# A nanobody against a bacterial TNase-like domain-containing protein

The nanobody covers a largely helical surface of a bacterial TNase-like domain-containing protein, rich in alanine and leucine and dotted with charges, along with a neighbouring hydrophobic patch at the C-terminal strand. All structures and binding outcomes here are computed, with no affinity measurements behind them.

Target sequence: MGMGRLIAGVIAGIATAMPASAEQPCTGTPVQGGTVAAVQDGRTLTLADGREVRLAGIEAPADGDVLRTLVEGQPLRLTGTGEDRYGRLVAYVFRSADTEPVQLALLAAGQARVSARIGAKSCADALLAAELGARKAGLGRWADPNFAPLSSQNLTMISAARGHFALIQGRVLSVRESGATIYVNFGRRWTRDFSVIIPKRARGSFAAAGIDIKTLEHRRIRVRGIVEQRSGPIVQAIAPEQIELID

Starting nanobody: QVQLQESGGGLVQTGGSLRLSCKASGRTLSTYIVAWSRQAPGKQREFVASIGPSGGSTYYSGSVKGRFTVSRDNAKETVYLQMNDLKPEDSAVYYCAALRILRILGLRSVDFYWGRGTQVTVSS

This is the structural model for those sequences.
């Protein structure tokens, strides 16, 4: 079934949506599985045969206790999405009998957040839906204000998150192009206030997803990514899955 | 405003079974992921189980896997949580939530509803 979205004739406050479609989202090329020798952090493990596996699609804290509890003592099935520059397999990880990856388990329990880049649309939807459920219910780490979405107006907390992955949300004040950059501004003081920056070269990928970046003006959005400092604090968005509409 | 209504809670002895139901008032659940969570007094709310729109994508927390089964009957617009081999630590208010990803102006947006919960009490 293709995605079917009915927007026309919307009664105030009600939106219609396309159904979620994939039976097993986030699948890649099957690769040889194995058992766990060690869990290095909340998204990284080493198999008994020496292969290092980085869990695809999530950002997780350094504490690997929850991941270890999920995966220890059983064989794992893997689907690869490639290798990183250190030769680690980037993969979705399945417990032997499960049809869903451990990443969904971590997200559903509130132990991880979805990465800035995921690739496949059905995978991004599945991971974001699991995260949404946990976040709305306040599960696991979502009770931690540093894990939860930050207000775009809370510059103190945004500054404290510099160099780290964060979710930041608020109302867009303006969208402005300057040089090679599209600025999605949340305040008037460009040297102080938070902005999402989008390189103009990335416009094509947003357009391919049906997104006209100018339409973000006056909308409430949530962005995910590493917090950086330019003139003011920023998150760079290069992929459509980094931005959600939260009006 | 859409509300989900949980039902089927109650008092049961250790080792017993209950089946919870989750139904949306005046709205179909067939396009939603439905998730169950629970909260015991003095504890943080925790994930229990979830089921995708087609019924094939199910997930369970470790504490309930093998004892609880989530299922859906889209003709009745109802999601069930069958709870077997109940233990005192399963005592909690159980909540269902319905969620799906929308596209508005090409952007992902969310559609989310939840209910008021139903009490499950497991006596020793």

Numbering is sequential along each chain, with no antibody scheme applied. At the start, the binder's CDR3 lies across target D125, L128, A129 and L132 and reaches the patch around I211, L216 and L245. CDR2 and the framework meet target A105 and A108. Each variant is made from the incumbent, the best design so far, and compared with it.

Variant 1. The edits are Y to N at position 59 (CDR2) and L to Y at position 107 (CDR3), and the modelled interface is much more stable. Binder Y107 keeps the leucine's contacts with target I211, L216, I243 and L245 and adds a hydrogen bond to the D212 backbone. The smaller binder N59 keeps target A105 but loses A108. A ring with a polar tip plausibly suits the patch, though neither edit is tested alone. This becomes the incumbent.

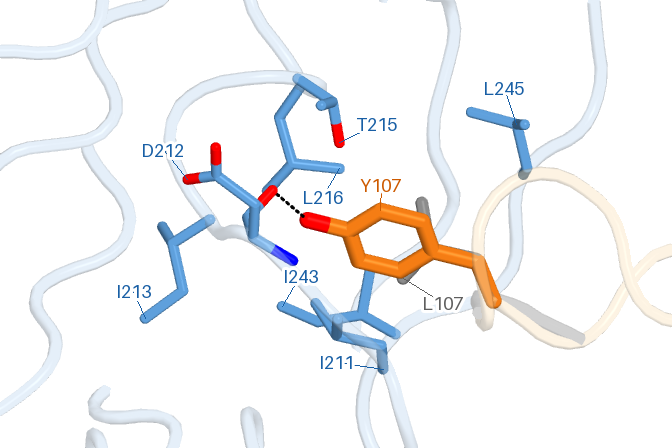
L to Y at position 107 among target I211, D212, L216 and L245, with the old side chain gray, the new one orange and target residues blue. Dashes in these pictures mark polar contacts in a single prediction; the discussion ignores those that don't recur across predictions.

Variant 2. With R to G at position 100 and I to V at position 101, both in CDR3, the variant is a much weaker predicted binder than the incumbent. Binder I101 rests against target D125, L128 and A129, whereas valine only grazes D125. Binder R100 has little contact to lose, but glycine may loosen the loop. The pose shifts, and both edits are dropped.

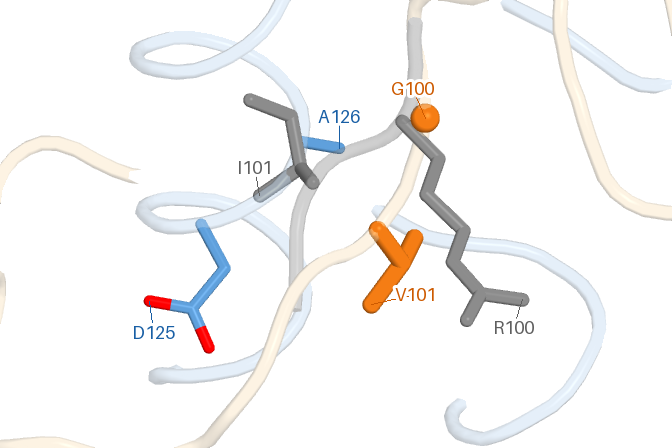
I to V at position 101 and R to G at position 100 near target D125 and A126, with the old binder laid onto the new pose.

Variant 3. Built with N to W at position 59 and R to D at position 103 (CDR3), this is by far the weaker binder in prediction. Binder W59 lies against target E100 instead of A105. Binder R103 loses its salt bridge to target D125, and an acid probably fits poorly near that carboxylate, even with target K121 close by. The incumbent stays.

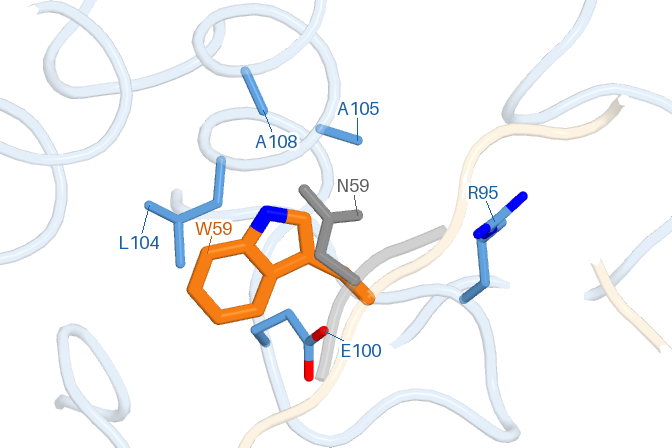
N to W at position 59 near target R95, E100, A105 and A108.

Variant 4. Together, I to R at position 33 (CDR1) and L to N at position 99 (CDR3) appear beneficial to predicted binding. Binder I33 only brushes target A129, while the longer, positive arginine bridges to E100 and contacts A130. Binder N99 keeps target L132 but gives up G133. Elsewhere, binder N59 gains a hydrogen bond to target E100, and F47 and W114 gain contacts. The credit cannot be divided, and both edits enter the new incumbent.

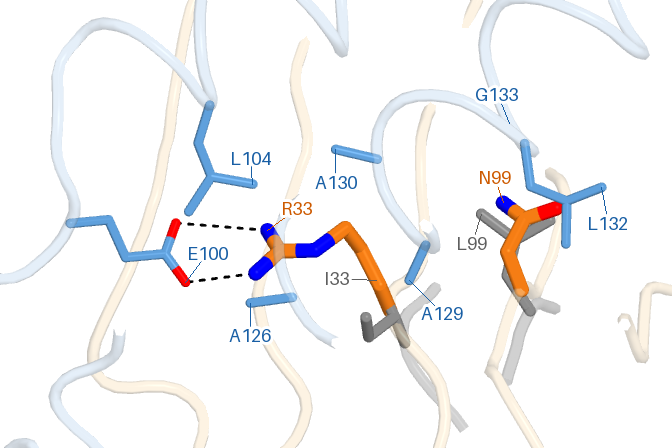
L to N at position 99 and I to R at position 33 near target E100, A130, L132 and G133.

Variant 5. R to A at position 33 with V to T at position 110 (CDR3) leaves predicted binding about unchanged. Binder T110, similar in shape to valine, still touches target L132. Binder A33 loses both the bridge to target E100 and the A130 contact, so that bridge seems dispensable, unless the threonine compensates. Neither edit is kept.

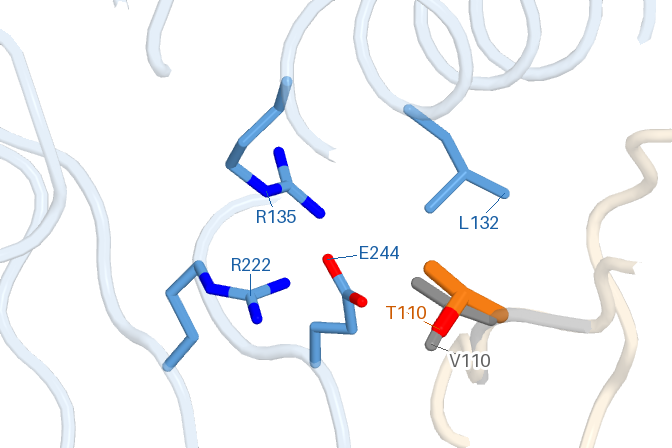
V to T at position 110 near target L132, R135, R222 and E244.

Variant 6. After S to M at position 57 (CDR2) and R to G at position 108 (CDR3), the modelled interface is less stable. Binder M57 touches target P25 and E100 but loses the serine's hydrogen bonds to T99 and E100. Binder G108 keeps the backbone bond to target L245 while losing the D125 salt bridge and the E241 contact. Either loss of polar pairing could explain the decline. Both edits are dropped.

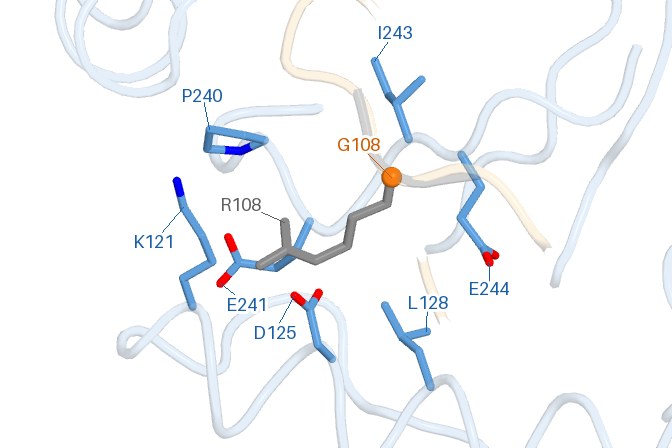
R to G at position 108 near target D125, L128, E241 and E244.

Variant 7. Set against the incumbent, G to L at position 56 (CDR2) with V to I at position 110 gives a roughly equivalent predicted binder. Binder G56 skims target T99, while leucine reaches E23 and adds a backbone hydrogen bond there. Binder I110 keeps target L132, but binder W114 loses target K136. Both sites seem to have room for more bulk, and the incumbent stays.

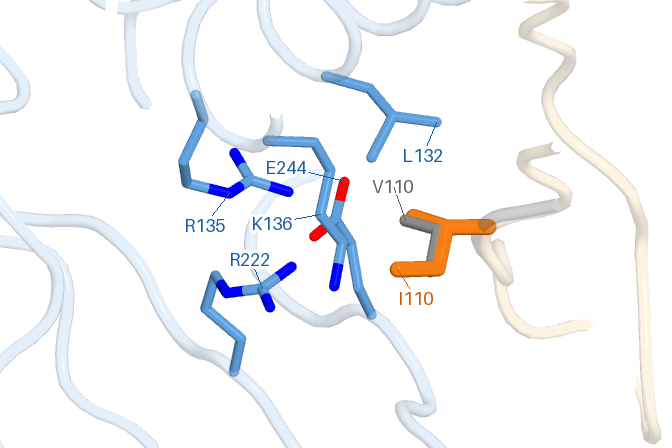
V to I at position 110 near target L132, R135 and K136.

Variant 8. This variant takes L to Q at position 105 (CDR3) and Y to G at position 107, and is predicted to bind far more weakly. Binder residue 105 touches the target only lightly either way. Binder G107 makes a backbone bond to target G210 but abandons the hydrophobic patch and the hydrogen bonds to D212 and T215. Binder S109 also loses its bond to target L245. The vacated patch is the likelier cause, and neither edit is kept.

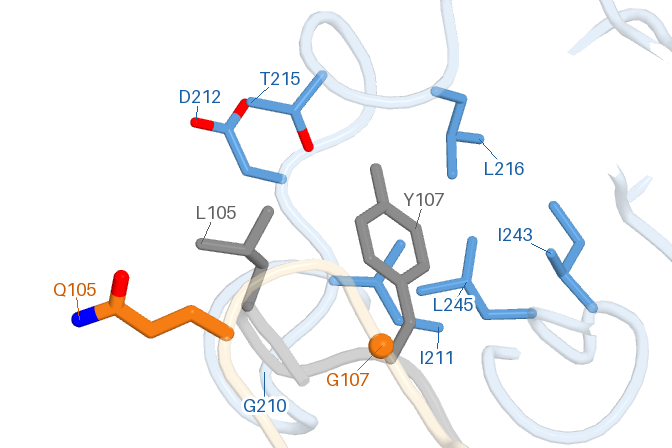
Y to G at position 107 and L to Q at position 105 near target G210, I211, L216 and L245.

Variant 9. S to G at position 50 (CDR2) and D to E at position 111 (CDR3) appear to benefit predicted binding. Position 50 loses a faint contact with target A108, and either acid at 111 only grazes target L132, so direct contacts do not explain the gain. Small adjustments nearby may contribute, as binder R33 gains target A129 and binder R108 gains target E244, although binder N59 loses its hydrogen bond. This becomes the incumbent.

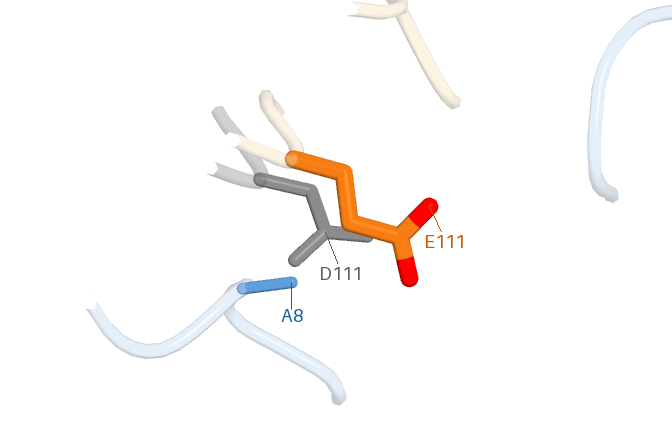
D to E at position 111, with target A8 drawn.

Variant 10. I to R at position 104 (CDR3) with Y to R at position 107 greatly weakens predicted binding. Binder residue 104 loses its light touch on target L245, and binder R107 leaves the hydrophobic patch, merely skimming target G210. A charged group is probably costly to bury there. The pose shifts, CDR2 loses hydrogen bonds to target T99 and E100, and the edits are dropped.

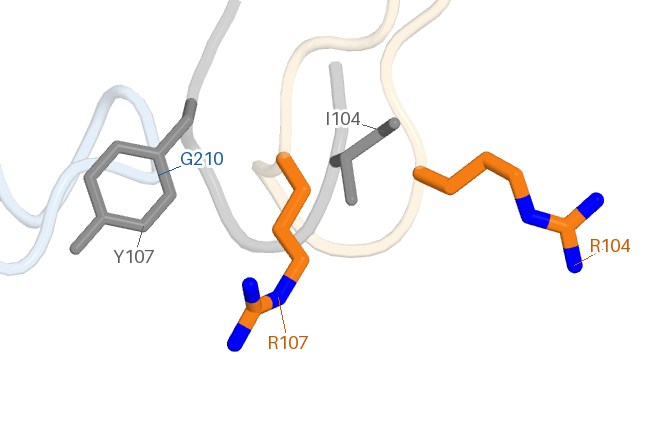
Y to R at position 107 and I to R at position 104 near target G210, with the old binder laid onto the new pose.

Variant 11. With R to N at position 33 and R to T at position 100, the modelled interface is much less stable. Binder N33 no longer reaches target E100, T100 has no lasting contact, and R108 loses its contacts with target L128, E241 and E244. Since alanine at 33 is tolerated in variant 5, suspicion falls on position 100, where arginine may support the loop's shape. The incumbent stays.

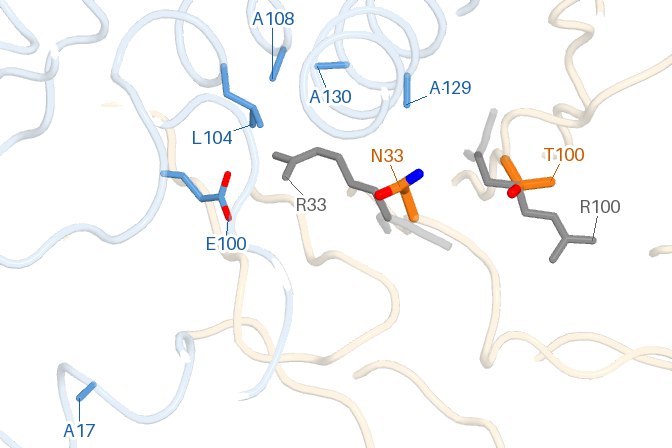
R to N at position 33 and R to T at position 100 near target E100, A129 and A130.

Variant 12. R to K at position 33 with F to L at position 112 (CDR3) makes a much weaker predicted binder than the incumbent. Binder K33 keeps the charge but holds no target contact. Binder L112 retains target K136 and loses L132, as does binder N99, and the pose shifts. The aromatic ring may help seat CDR3 on the helix, but its effect is not isolated. Neither edit is kept.

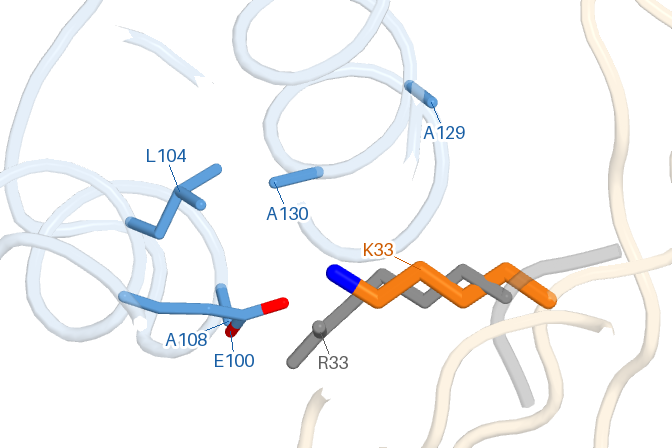
R to K at position 33 near target E100, A129 and A130.

Variant 13. Built with T to V at position 31 (CDR1) and L to I at position 102 (CDR3), this variant is predicted to bind neither more strongly nor more weakly. Position 31 loses a slight touch on target M18, and 102 has no stable contact before or after. These conservative swaps seem too peripheral to matter, and the incumbent stays.

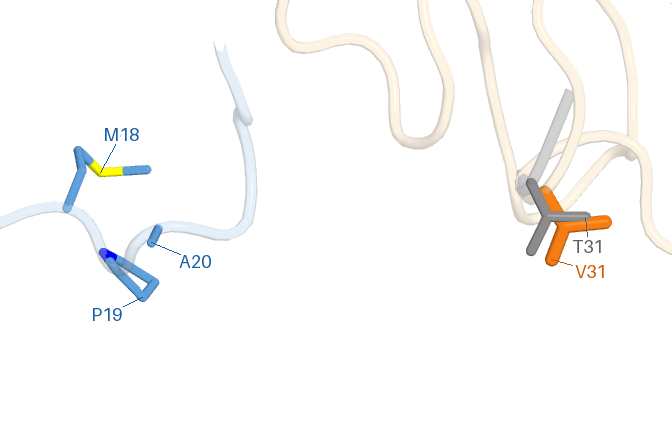
T to V at position 31 near target M18, P19 and A20.

Variant 14. S to V at position 54 (CDR2) and R to S at position 100 appear highly detrimental to predicted binding. Position 54 loses target E23, and 100 loses its faint contacts with target A129 and L132. The pose shifts and binder R33 no longer bridges to target E100. As in variants 2 and 11, an indirect role for binder R100 is plausible. Both edits are dropped.

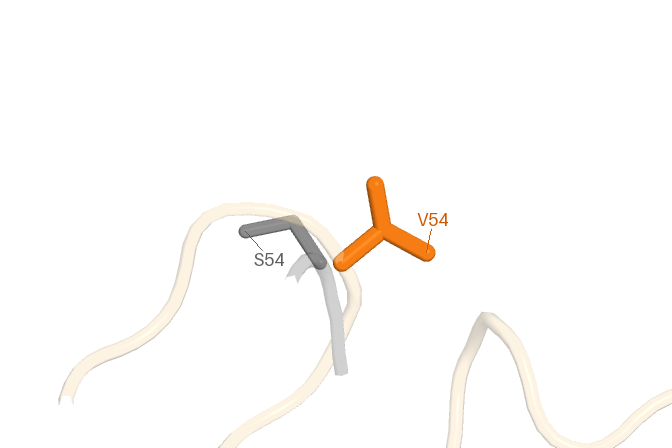
S to V at position 54, with the old binder laid onto the new pose and no target residue close enough to draw.

Variant 15. G to V at position 56 with L to I at position 102 leaves predicted binding essentially unchanged. Binder V56 keeps the backbone bond to target T99 and adds contact with E23, while I102 stays off the target. As with leucine at 56, reaching target E23 brings no evident gain. Neither edit is kept.

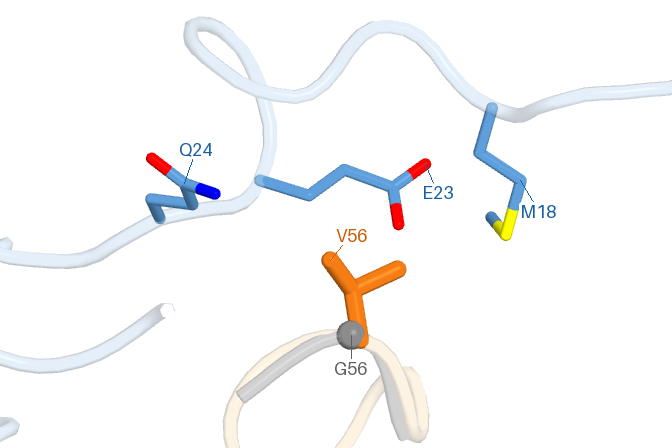
G to V at position 56 near target M18, E23 and Q24.

The best design is variant 9, predicted to bind far better than the start, with a confidently modelled interface. It carries R33, G50, N59, N99, Y107 and E111.

Final nanobody: QVQLQESGGGLVQTGGSLRLSCKASGRTLSTYRVAWSRQAPGKQREFVAGIGPSGGSTNYSGSVKGRFTVSRDNAKETVYLQMNDLKPEDSAVYYCAANRILRILGYRSVEFYWGRGTQVTVSS

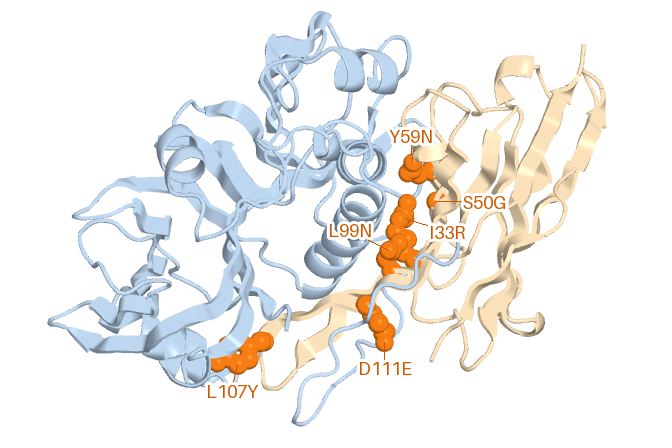
The final complex, with the target pale blue, the binder pale orange and the side chains that differ from the start as orange spheres.

The predictions favor an interface carried by CDR3, although paired edits leave each position's share uncertain. Binder position 107 suits a large uncharged side chain, such as tyrosine, that covers target I211, L216 and L245 and hydrogen bonds to D212 and T215. Binder I101 and F112 supply hydrophobic cover for the target helix from D125 to K136, R103 complements target D125, and R108 and S109 hold the target backbone at L245. Small polar residues at binder 57 and 59 suit the region around target E100 and A105. Binder R33 can bridge to target E100 but seems optional, and positions 31, 56, 102 and 110 tolerate the swaps tried.

The predictions argue against glycine or arginine at binder 107, an acid at 103, and smaller side chains at 101, 108 or 112. They also favor keeping binder R100, since every variant that replaces it fares far worse despite its slight contact with the target.